User: The target is a MaoC-like domain-containing protein from Bacillales.

Target sequence: MMIMGFIGQAIGVWFHPDQLLRFSVRFQAMTRPGESITIKGTVIGETDDTWKCQAFAVNEEGETKVSALFEVKKA

Starting nanobody, with both chains numbered sequentially: QVQLQESGGGLVQPGGSLRLSCAASGTDISRKGMGWYRQAPGKERELVASINVFGIELYAESVEGRFTISRDNVKNTLYLQMNSLKPEDTAMYYCRDNTRDSWGQGTQVTVSS

The predicted pose of the binder on its target:
């Protein structure tokens, strides 16, 4: 649960909190002791009113542990 | 008052590189979500890259692998390194404090043979 909470925190601070719309998270693998986890984001699309984004938590070998989808209101 | 001043734009050939700078005053960019946006003629403004307070980066799929967002906390300056530039990257580029409704004046990037 700690990594899912951390990815939520990371998403919440890219933009103004009022811009964050939908948010969903998928657990894909357990983290192991000693692994380094990096979070990165990608804008994968848009609507007239939102940017559609993904964020991933990956280890140093590129293995995805958690993925998230979220939408950001355009300013 | 927060002020953001973009610079570093210009005319460059396809495949070239530019580094944009955004000098900030009135705010500490190391403690904020900051972003680069662009607007091509006749198009809506789009999000290009963002970096948050934890230093975590977000990129538009169209620029991933070619552009790198970074910041220098000593100079209070945000950067966008743009490599392998394409004509479709032609736009006015804007720096933004994502936590506020404020924008810079923009710097023009033109990629053309």
């Amino acid at each position: 649960m700690m990594i899912m909470g951390f990815i939520g925190q990371a998403i919440g601070v890219w933009f103004h909190p009022d811009q964050l719309l939908r948010f969903s998270v998928r657990f894909q693998a357990m983290t192991r002791p000693g692994e380094s986890i990096t979070i990165k984001g990608t804008v994968i699309g848009e609507t007239d009113d939102t940017w559609k984004c993904q964020a991933f938590a990956v280890n140093e070998e590129g293995e995805t542990k958690v993925s998230a989808l979220f939408e950001v209101k355009k300013a | 008052q927060v002020q953001l001043q973009e610079s570093g734009g210009g005319l460059v050939q396809p495949g070239g590189s530019l580094r944009l700078s955004c000098a900030a005053s009135g705010t500490d960019i190391s403690r904020k979500g900051m972003g680069w946006y662009r607007q091509a003629p006749g198009k809506e403004r789009e999000l290009v890259a963002s970096i948050n307070v934890f230093g975590i980066e977000l990129y538009a799929e169209s620029v991933e692998g070619r552009f790198t967002i970074s910041r220098d906390n000593v100079k209070n300056t945000l950067y966008l390194q743009m490599n392998s530039l394409k004509p479709e990257d032609t736009a006015m580029y804007y720096c933004r404090d994502n936590t506020r409704d404020s924008w810079g004046q923009g710097t023009q990037v033109t990629v053309s043979s």

Advisor: All structures and binding outcomes here are predictions from modeled interfaces, not measurements.

User: True or false: I56→W + R96→W would boost the nanobody's affinity.

Advisor: False; predicted affinity falls sharply, and no reliable complex emerges. In CDR2, I56 rests against target W14 and I39, while R96 in CDR3 only grazes target Q19 and A75. Either bulky tryptophan could be responsible.

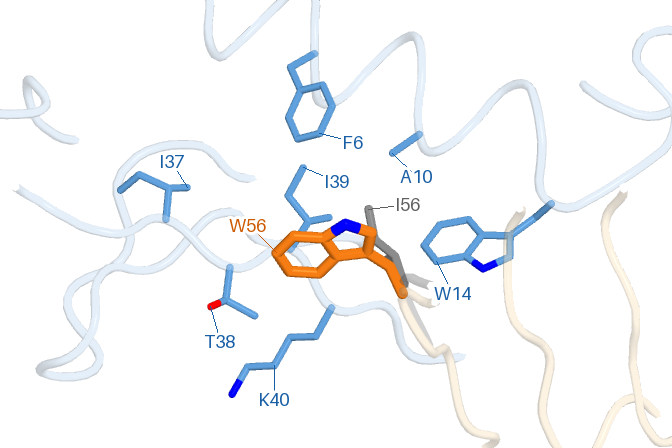
I56→W overlaid on the earlier pose near target W14 and I39, with the old side chain gray, the new one orange and target residues blue. In every panel, a dashed line is a polar contact in that particular model; the text follows the consensus of the predictions, so the two can differ.

User: Is the F54→V + L58→I variant worse at binding than the running best?

Advisor: Yes, it is predicted to be far worse, with no dependable pose. In CDR2, F54 covers the target helix at Q9, A10 and V13, and L58 meets target W14, G41 and V43. Both replacements remain hydrophobic, so lost reach or altered branching may matter.

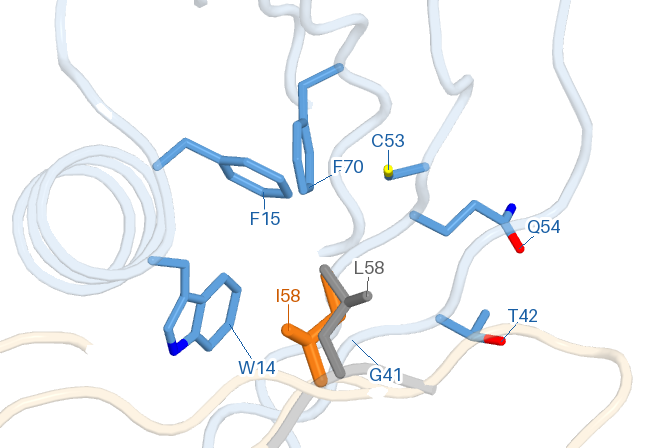
L58→I near target W14, F15 and G41.

User: Does S50→H + Y59→R hurt binding?

Advisor: Yes, badly in the model, which cannot settle on a pose. In CDR2, S50 brushes target W14 and F15, and Y59 pairs its backbone with the target strand at G41 and V43. Histidine may crowd the interface, though arginine's effect cannot be separated out.

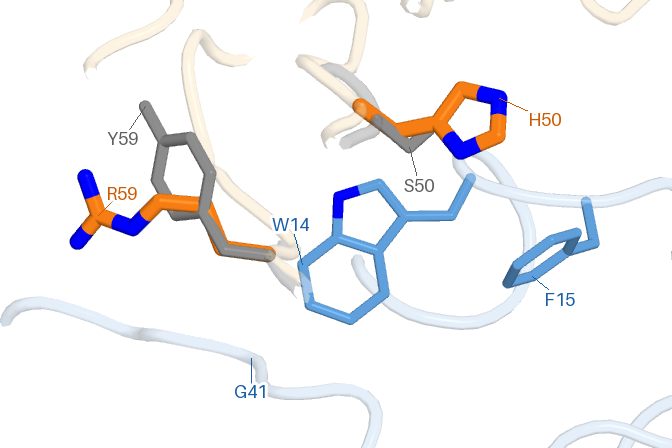
S50→H and Y59→R near target W14, F15 and G41.

User: True or false: I56→D would boost affinity.

Advisor: False; expected affinity drops steeply, and the pose becomes uncertain. Aspartate puts a charge where isoleucine packs against target W14 and I39, a loss this design apparently cannot absorb.

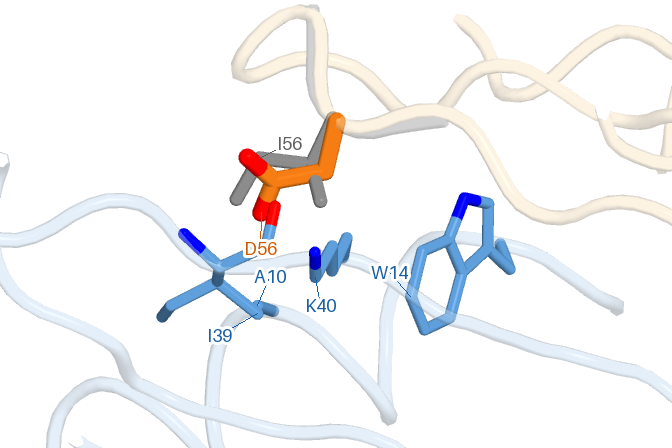
I56→D overlaid on the earlier pose near target W14 and I39.

User: Is F54→Y + Y59→Q worse than the running best?

Advisor: No, it is predicted to bind better and becomes the running best. Y54 keeps the aromatic contact with target Q9, A10 and V13 and adds F6. Q59 preserves the backbone pairing, and binder L58 gains target F15, T42 and C53. Broader packing may explain the gain, but neither mutation is isolated.

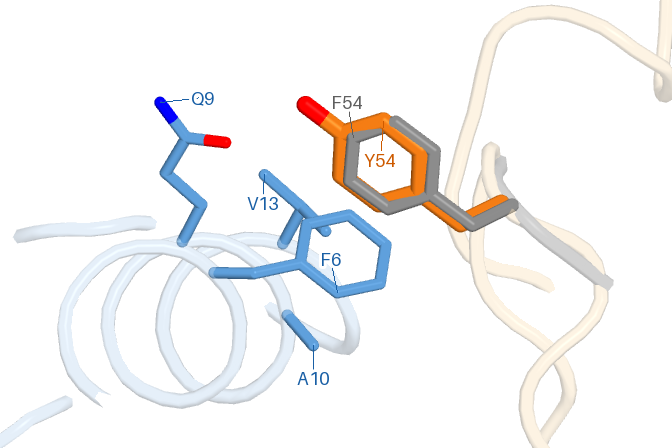
F54→Y near target F6, Q9, A10 and V13.

User: Does K32→N hurt binding?

Advisor: No, it is predicted to help, and it joins the running best. Neither residue at this CDR1 position steadily touches the target, so the effect seems indirect. Binder E44 gains a salt bridge to target K74, and binder R45 and S50 gain hydrogen bonds to the backbones of target A75 and W14. Binder L58 and E64 lose their contacts with target T42.

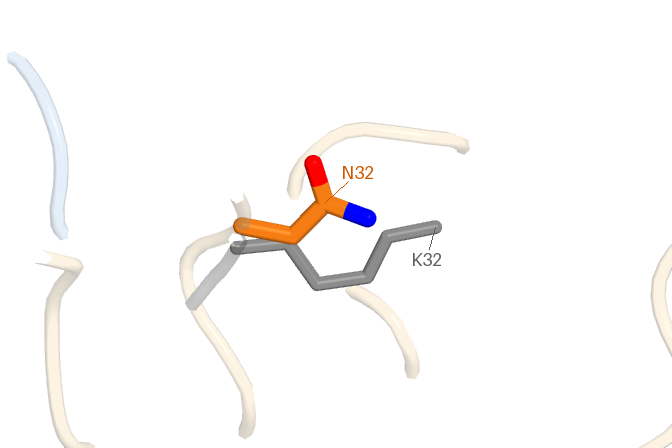
K32→N, with no target residue close enough to draw.

User: True or false: M34→K + E57→H would boost affinity.

Advisor: False; modeled affinity goes down. In CDR1, M34's faint contact with target W14 disappears, while H57 in CDR2 keeps the backbone bond to target G41. The new hydrogen bonds from binder R45 and S50 are lost. Position 34 usually faces a nanobody's core, so lysine might disturb the fold.

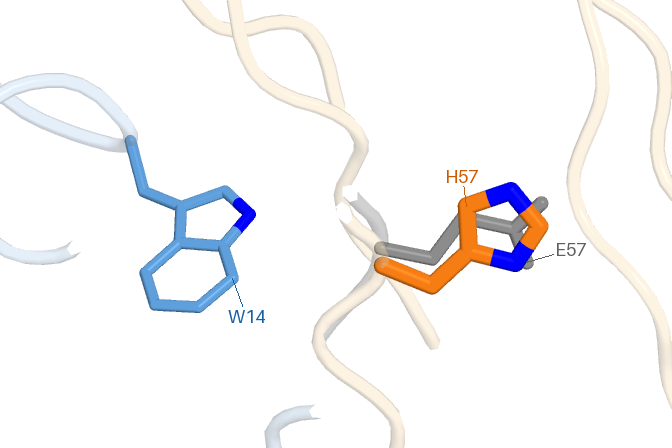
E57→H near target W14.

User: Is S50→V + I56→G worse than the running best?

Advisor: No, it is predicted to be about equivalent, so the running best stays. V50 still packs against target W14 and F15 but loses serine's hydrogen bond. G56 gives up packing on target F6, W14 and I39 while keeping its backbone bond to W14. New hydrogen bonds, from binder Y54 to target Q9 and binder E57 to target I39, may compensate.

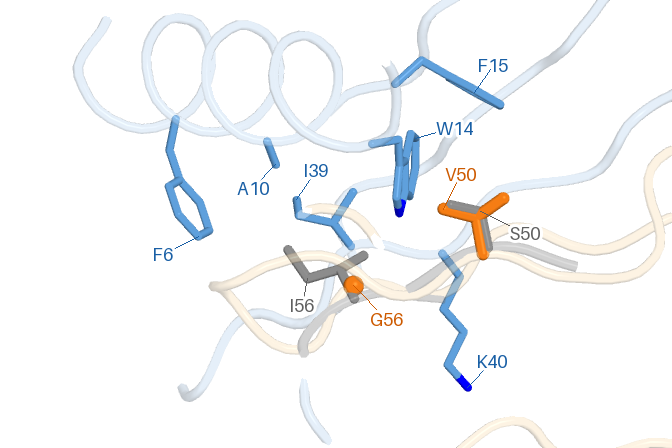
S50→V and I56→G near target W14, F15 and I39.

User: Does S50→V + N52→F hurt binding?

Advisor: Yes, severely by prediction, leaving no credible pose. N52, in CDR2, hydrogen-bonds to the backbone of target A10 and nestles against V13 and W14. Phenylalanine is larger and cannot make that bond. Since V50 was tolerated alongside G56, F52 is the likelier cause.

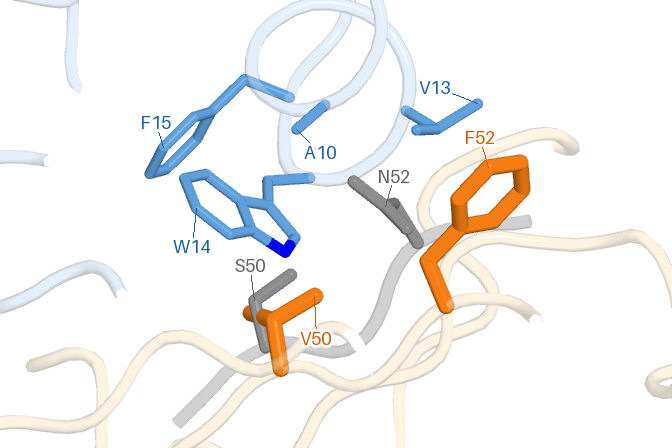
S50→V and N52→F near target A10, V13, W14 and F15.

User: True or false: S50→Y would boost affinity.

Advisor: False; computed affinity plunges, and the complex is unresolved. Serine fits against target W14 and F15 and bonds to W14's backbone. Valine was accepted without that bond, so tyrosine's bulk is probably the problem.

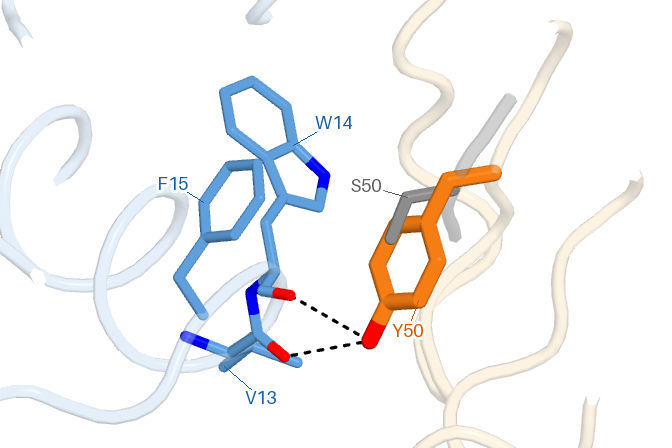
S50→Y near target V13, W14 and F15.

User: Is G33→S + I51→L worse than the running best?

Advisor: Yes, far worse in the prediction. In CDR1, G33 only skims target V13 and W14, whereas S33 packs against W14 and bonds to its backbone. Position 51 in CDR2 hardly touches the target either way. Binder S50 and R45 lose their hydrogen bonds, and L47 loses target V43, so the added bond may come at the expense of the wider fit.

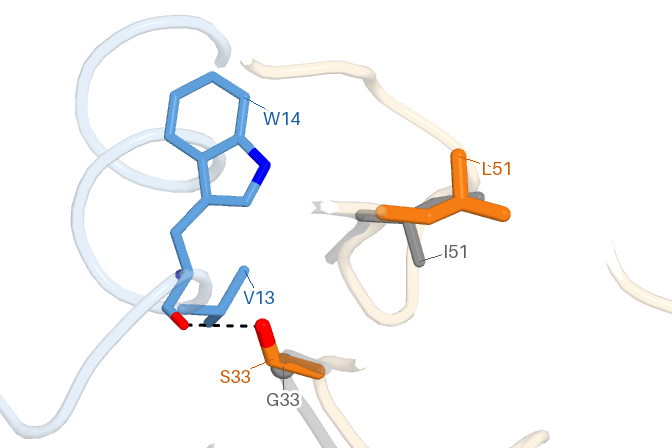
G33→S and I51→L near target V13 and W14.

User: Does G33→I + I51→S hurt binding?

Advisor: Yes, the predicted loss is large, with no trustworthy pose. Isoleucine adds bulk beside target V13 and W14, while serine removes a hydrophobic side chain that probably supports CDR2. Either could disrupt the fit.

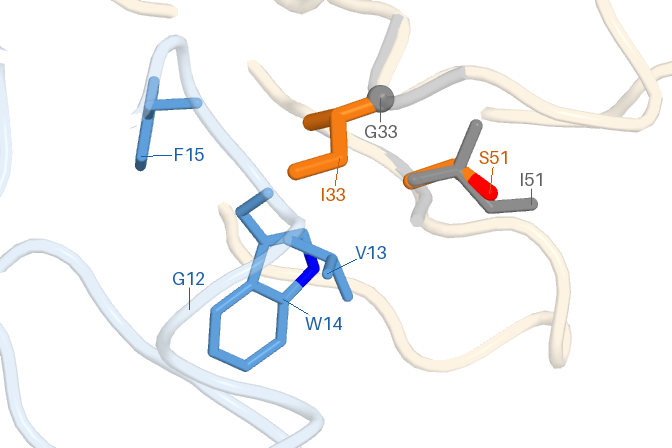
G33→I and I51→S overlaid on the earlier pose near target V13 and W14.

User: True or false: I56→D + Q59→Y would boost affinity.

Advisor: True; predicted affinity rises, making this the running best. D56 retains the backbone bond to target W14 and packing on W14 and I39, but loses F6. The restored Y59 keeps the strand pairing, and binder E64 regains its bond to target T42. Binder Y54 and L58 lose some packing, so the contacts do not clearly explain the gain. This design differs from the unsuccessful I56→D variant only by N32 and Y54, showing how much context matters.

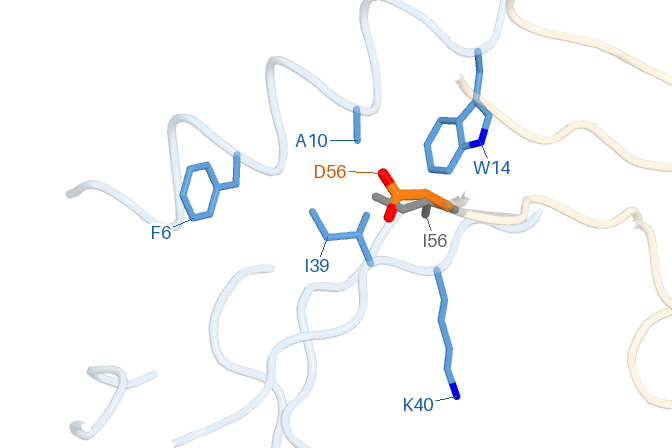
I56→D near target F6, W14 and I39.

User: Is Y54→F + E57→T worse than the running best?

Advisor: Yes, it is expected to be much worse, and no firm pose appears. Y54 lies against target Q9 and V13, and E57's backbone bonds to target G41. Both designs combining F54 with D56 fare poorly, hinting that aspartate needs the tyrosine, although T57 could also be responsible.

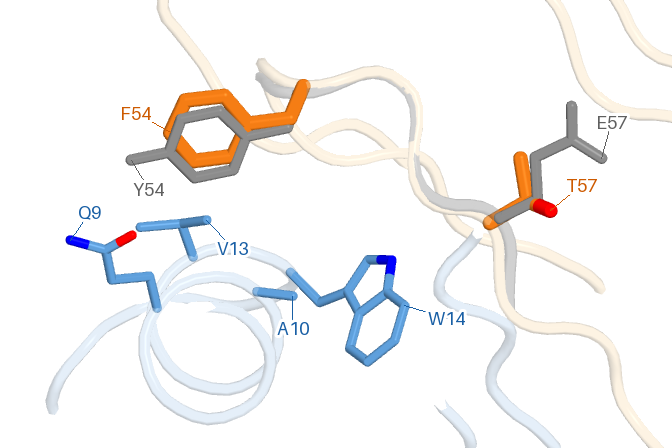
Y54→F and E57→T overlaid on the earlier pose near target Q9, V13 and W14.

User: Does V53→T + D56→I hurt binding?

Advisor: Yes, modeled binding weakens. Position 53 in CDR2 just brushes target V13 with either residue. I56 regains target F6, and binder Y54 regains F6 and A10. The extra packing does not account for the decline, and either mutation may contribute.

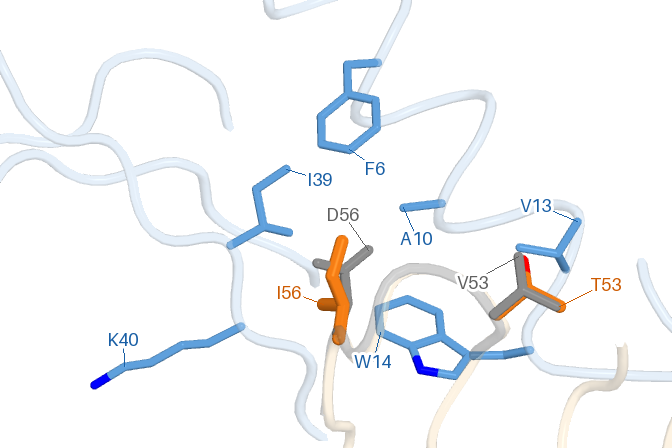
V53→T and D56→I near target F6, V13, W14 and I39.

User: True or false: L58→W would boost affinity.

Advisor: False; predicted affinity falls heavily, without a convincing pose. L58 sits among target W14, F15, G41 and F70, a hydrophobic pocket that is probably too tight for tryptophan.

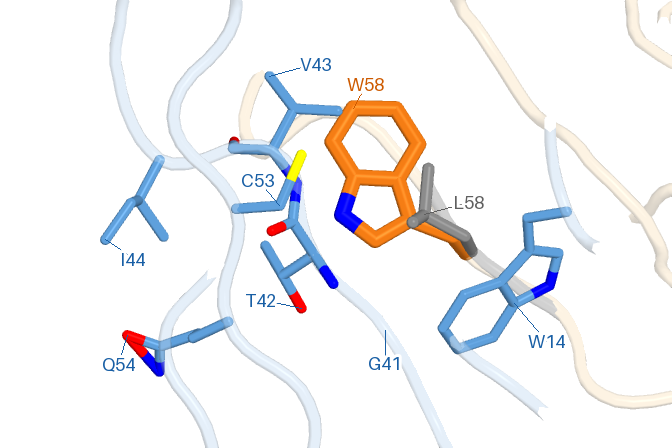
L58→W overlaid on the earlier pose near target W14, G41 and V43.

User: Is L58→N worse than the running best?

Advisor: Yes, far worse by prediction, with the pose in doubt. Asparagine is close to leucine in size but brings a polar amide among the target's aromatic rings. The pocket seems to require both the right shape and a nonpolar surface.

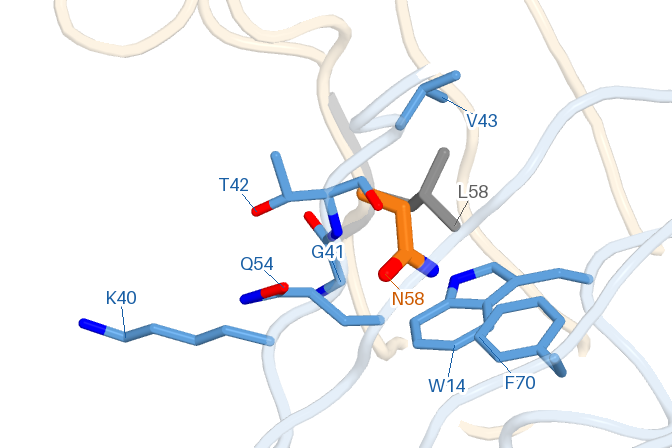
L58→N overlaid on the earlier pose near target W14, G41 and F70.

User: Does S50→D hurt binding?

Advisor: Yes, greatly in the model, which finds no reliable pose. Aspartate is fairly small, but burying its charge against target W14 and F15 is probably costly compared with neutral serine or valine.

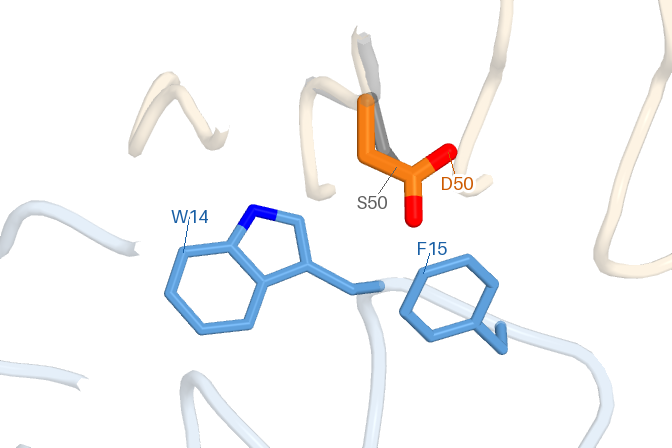
S50→D overlaid on the earlier pose near target W14 and F15.

User: True or false: D56→E + T99→V would boost affinity.

Advisor: False; computed affinity drops a long way. E56 keeps aspartate's contacts with target W14 and I39, and position 99 in CDR3 still only grazes target H16. Binder E44 even moves away from the like charge of target E46. The contacts leave this loss unexplained.

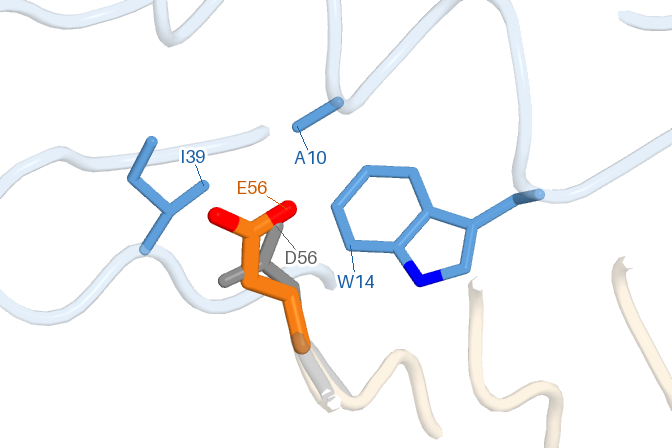
D56→E near target A10, W14 and I39.

User: Which design is best overall?

Advisor: The one carrying K32→N + F54→Y + I56→D, which is predicted to bind far better than the start, with a confidently modeled interface.

Its sequence: QVQLQESGGGLVQPGGSLRLSCAASGTDISRNGMGWYRQAPGKERELVASINVYGDELYAESVEGRFTISRDNVKNTLYLQMNSLKPEDTAMYYCRDNTRDSWGQGTQVTVSS

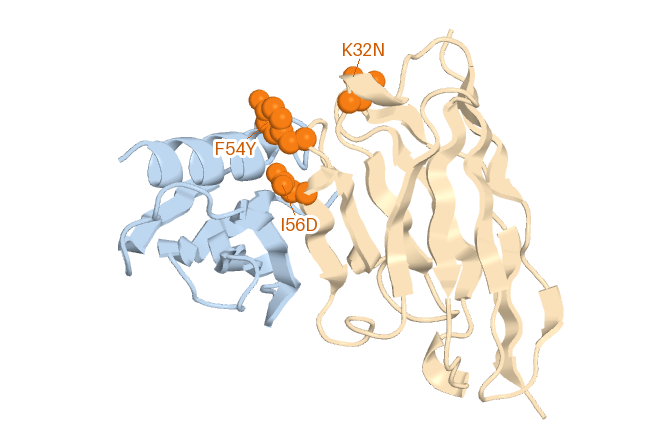
The final complex, with the target pale blue, the binder pale orange and side chains that differ from the start as orange spheres.

User: What does this target want from a binder?

Advisor: The predictions favor a CDR2 that fits around target W14 and pairs with the target strand at G41 and V43, through the backbones of binder positions 57 and 59. On the binder, they favor a small neutral residue at 50, hydrogen-bonding asparagine at 52, tyrosine at 54 against the target helix, and leucine at 58 in the aromatic pocket. Asparagine at 32 appears to help indirectly, and aspartate at 56 is favored only in the design that also has N32 and Y54.

Binder N98 bonds to the target's W14 and H16 backbones, while framework Y37 and L47 cover target W51, though none of these three binder residues was varied.

The predictions argue against bulk or negative charge at 50 and a large or polar residue at 58. Less certainly, because the mutations came in pairs, they disfavor an aromatic ring at 52 and changing G33 and I51. Extra contacts alone do not ensure better predicted binding.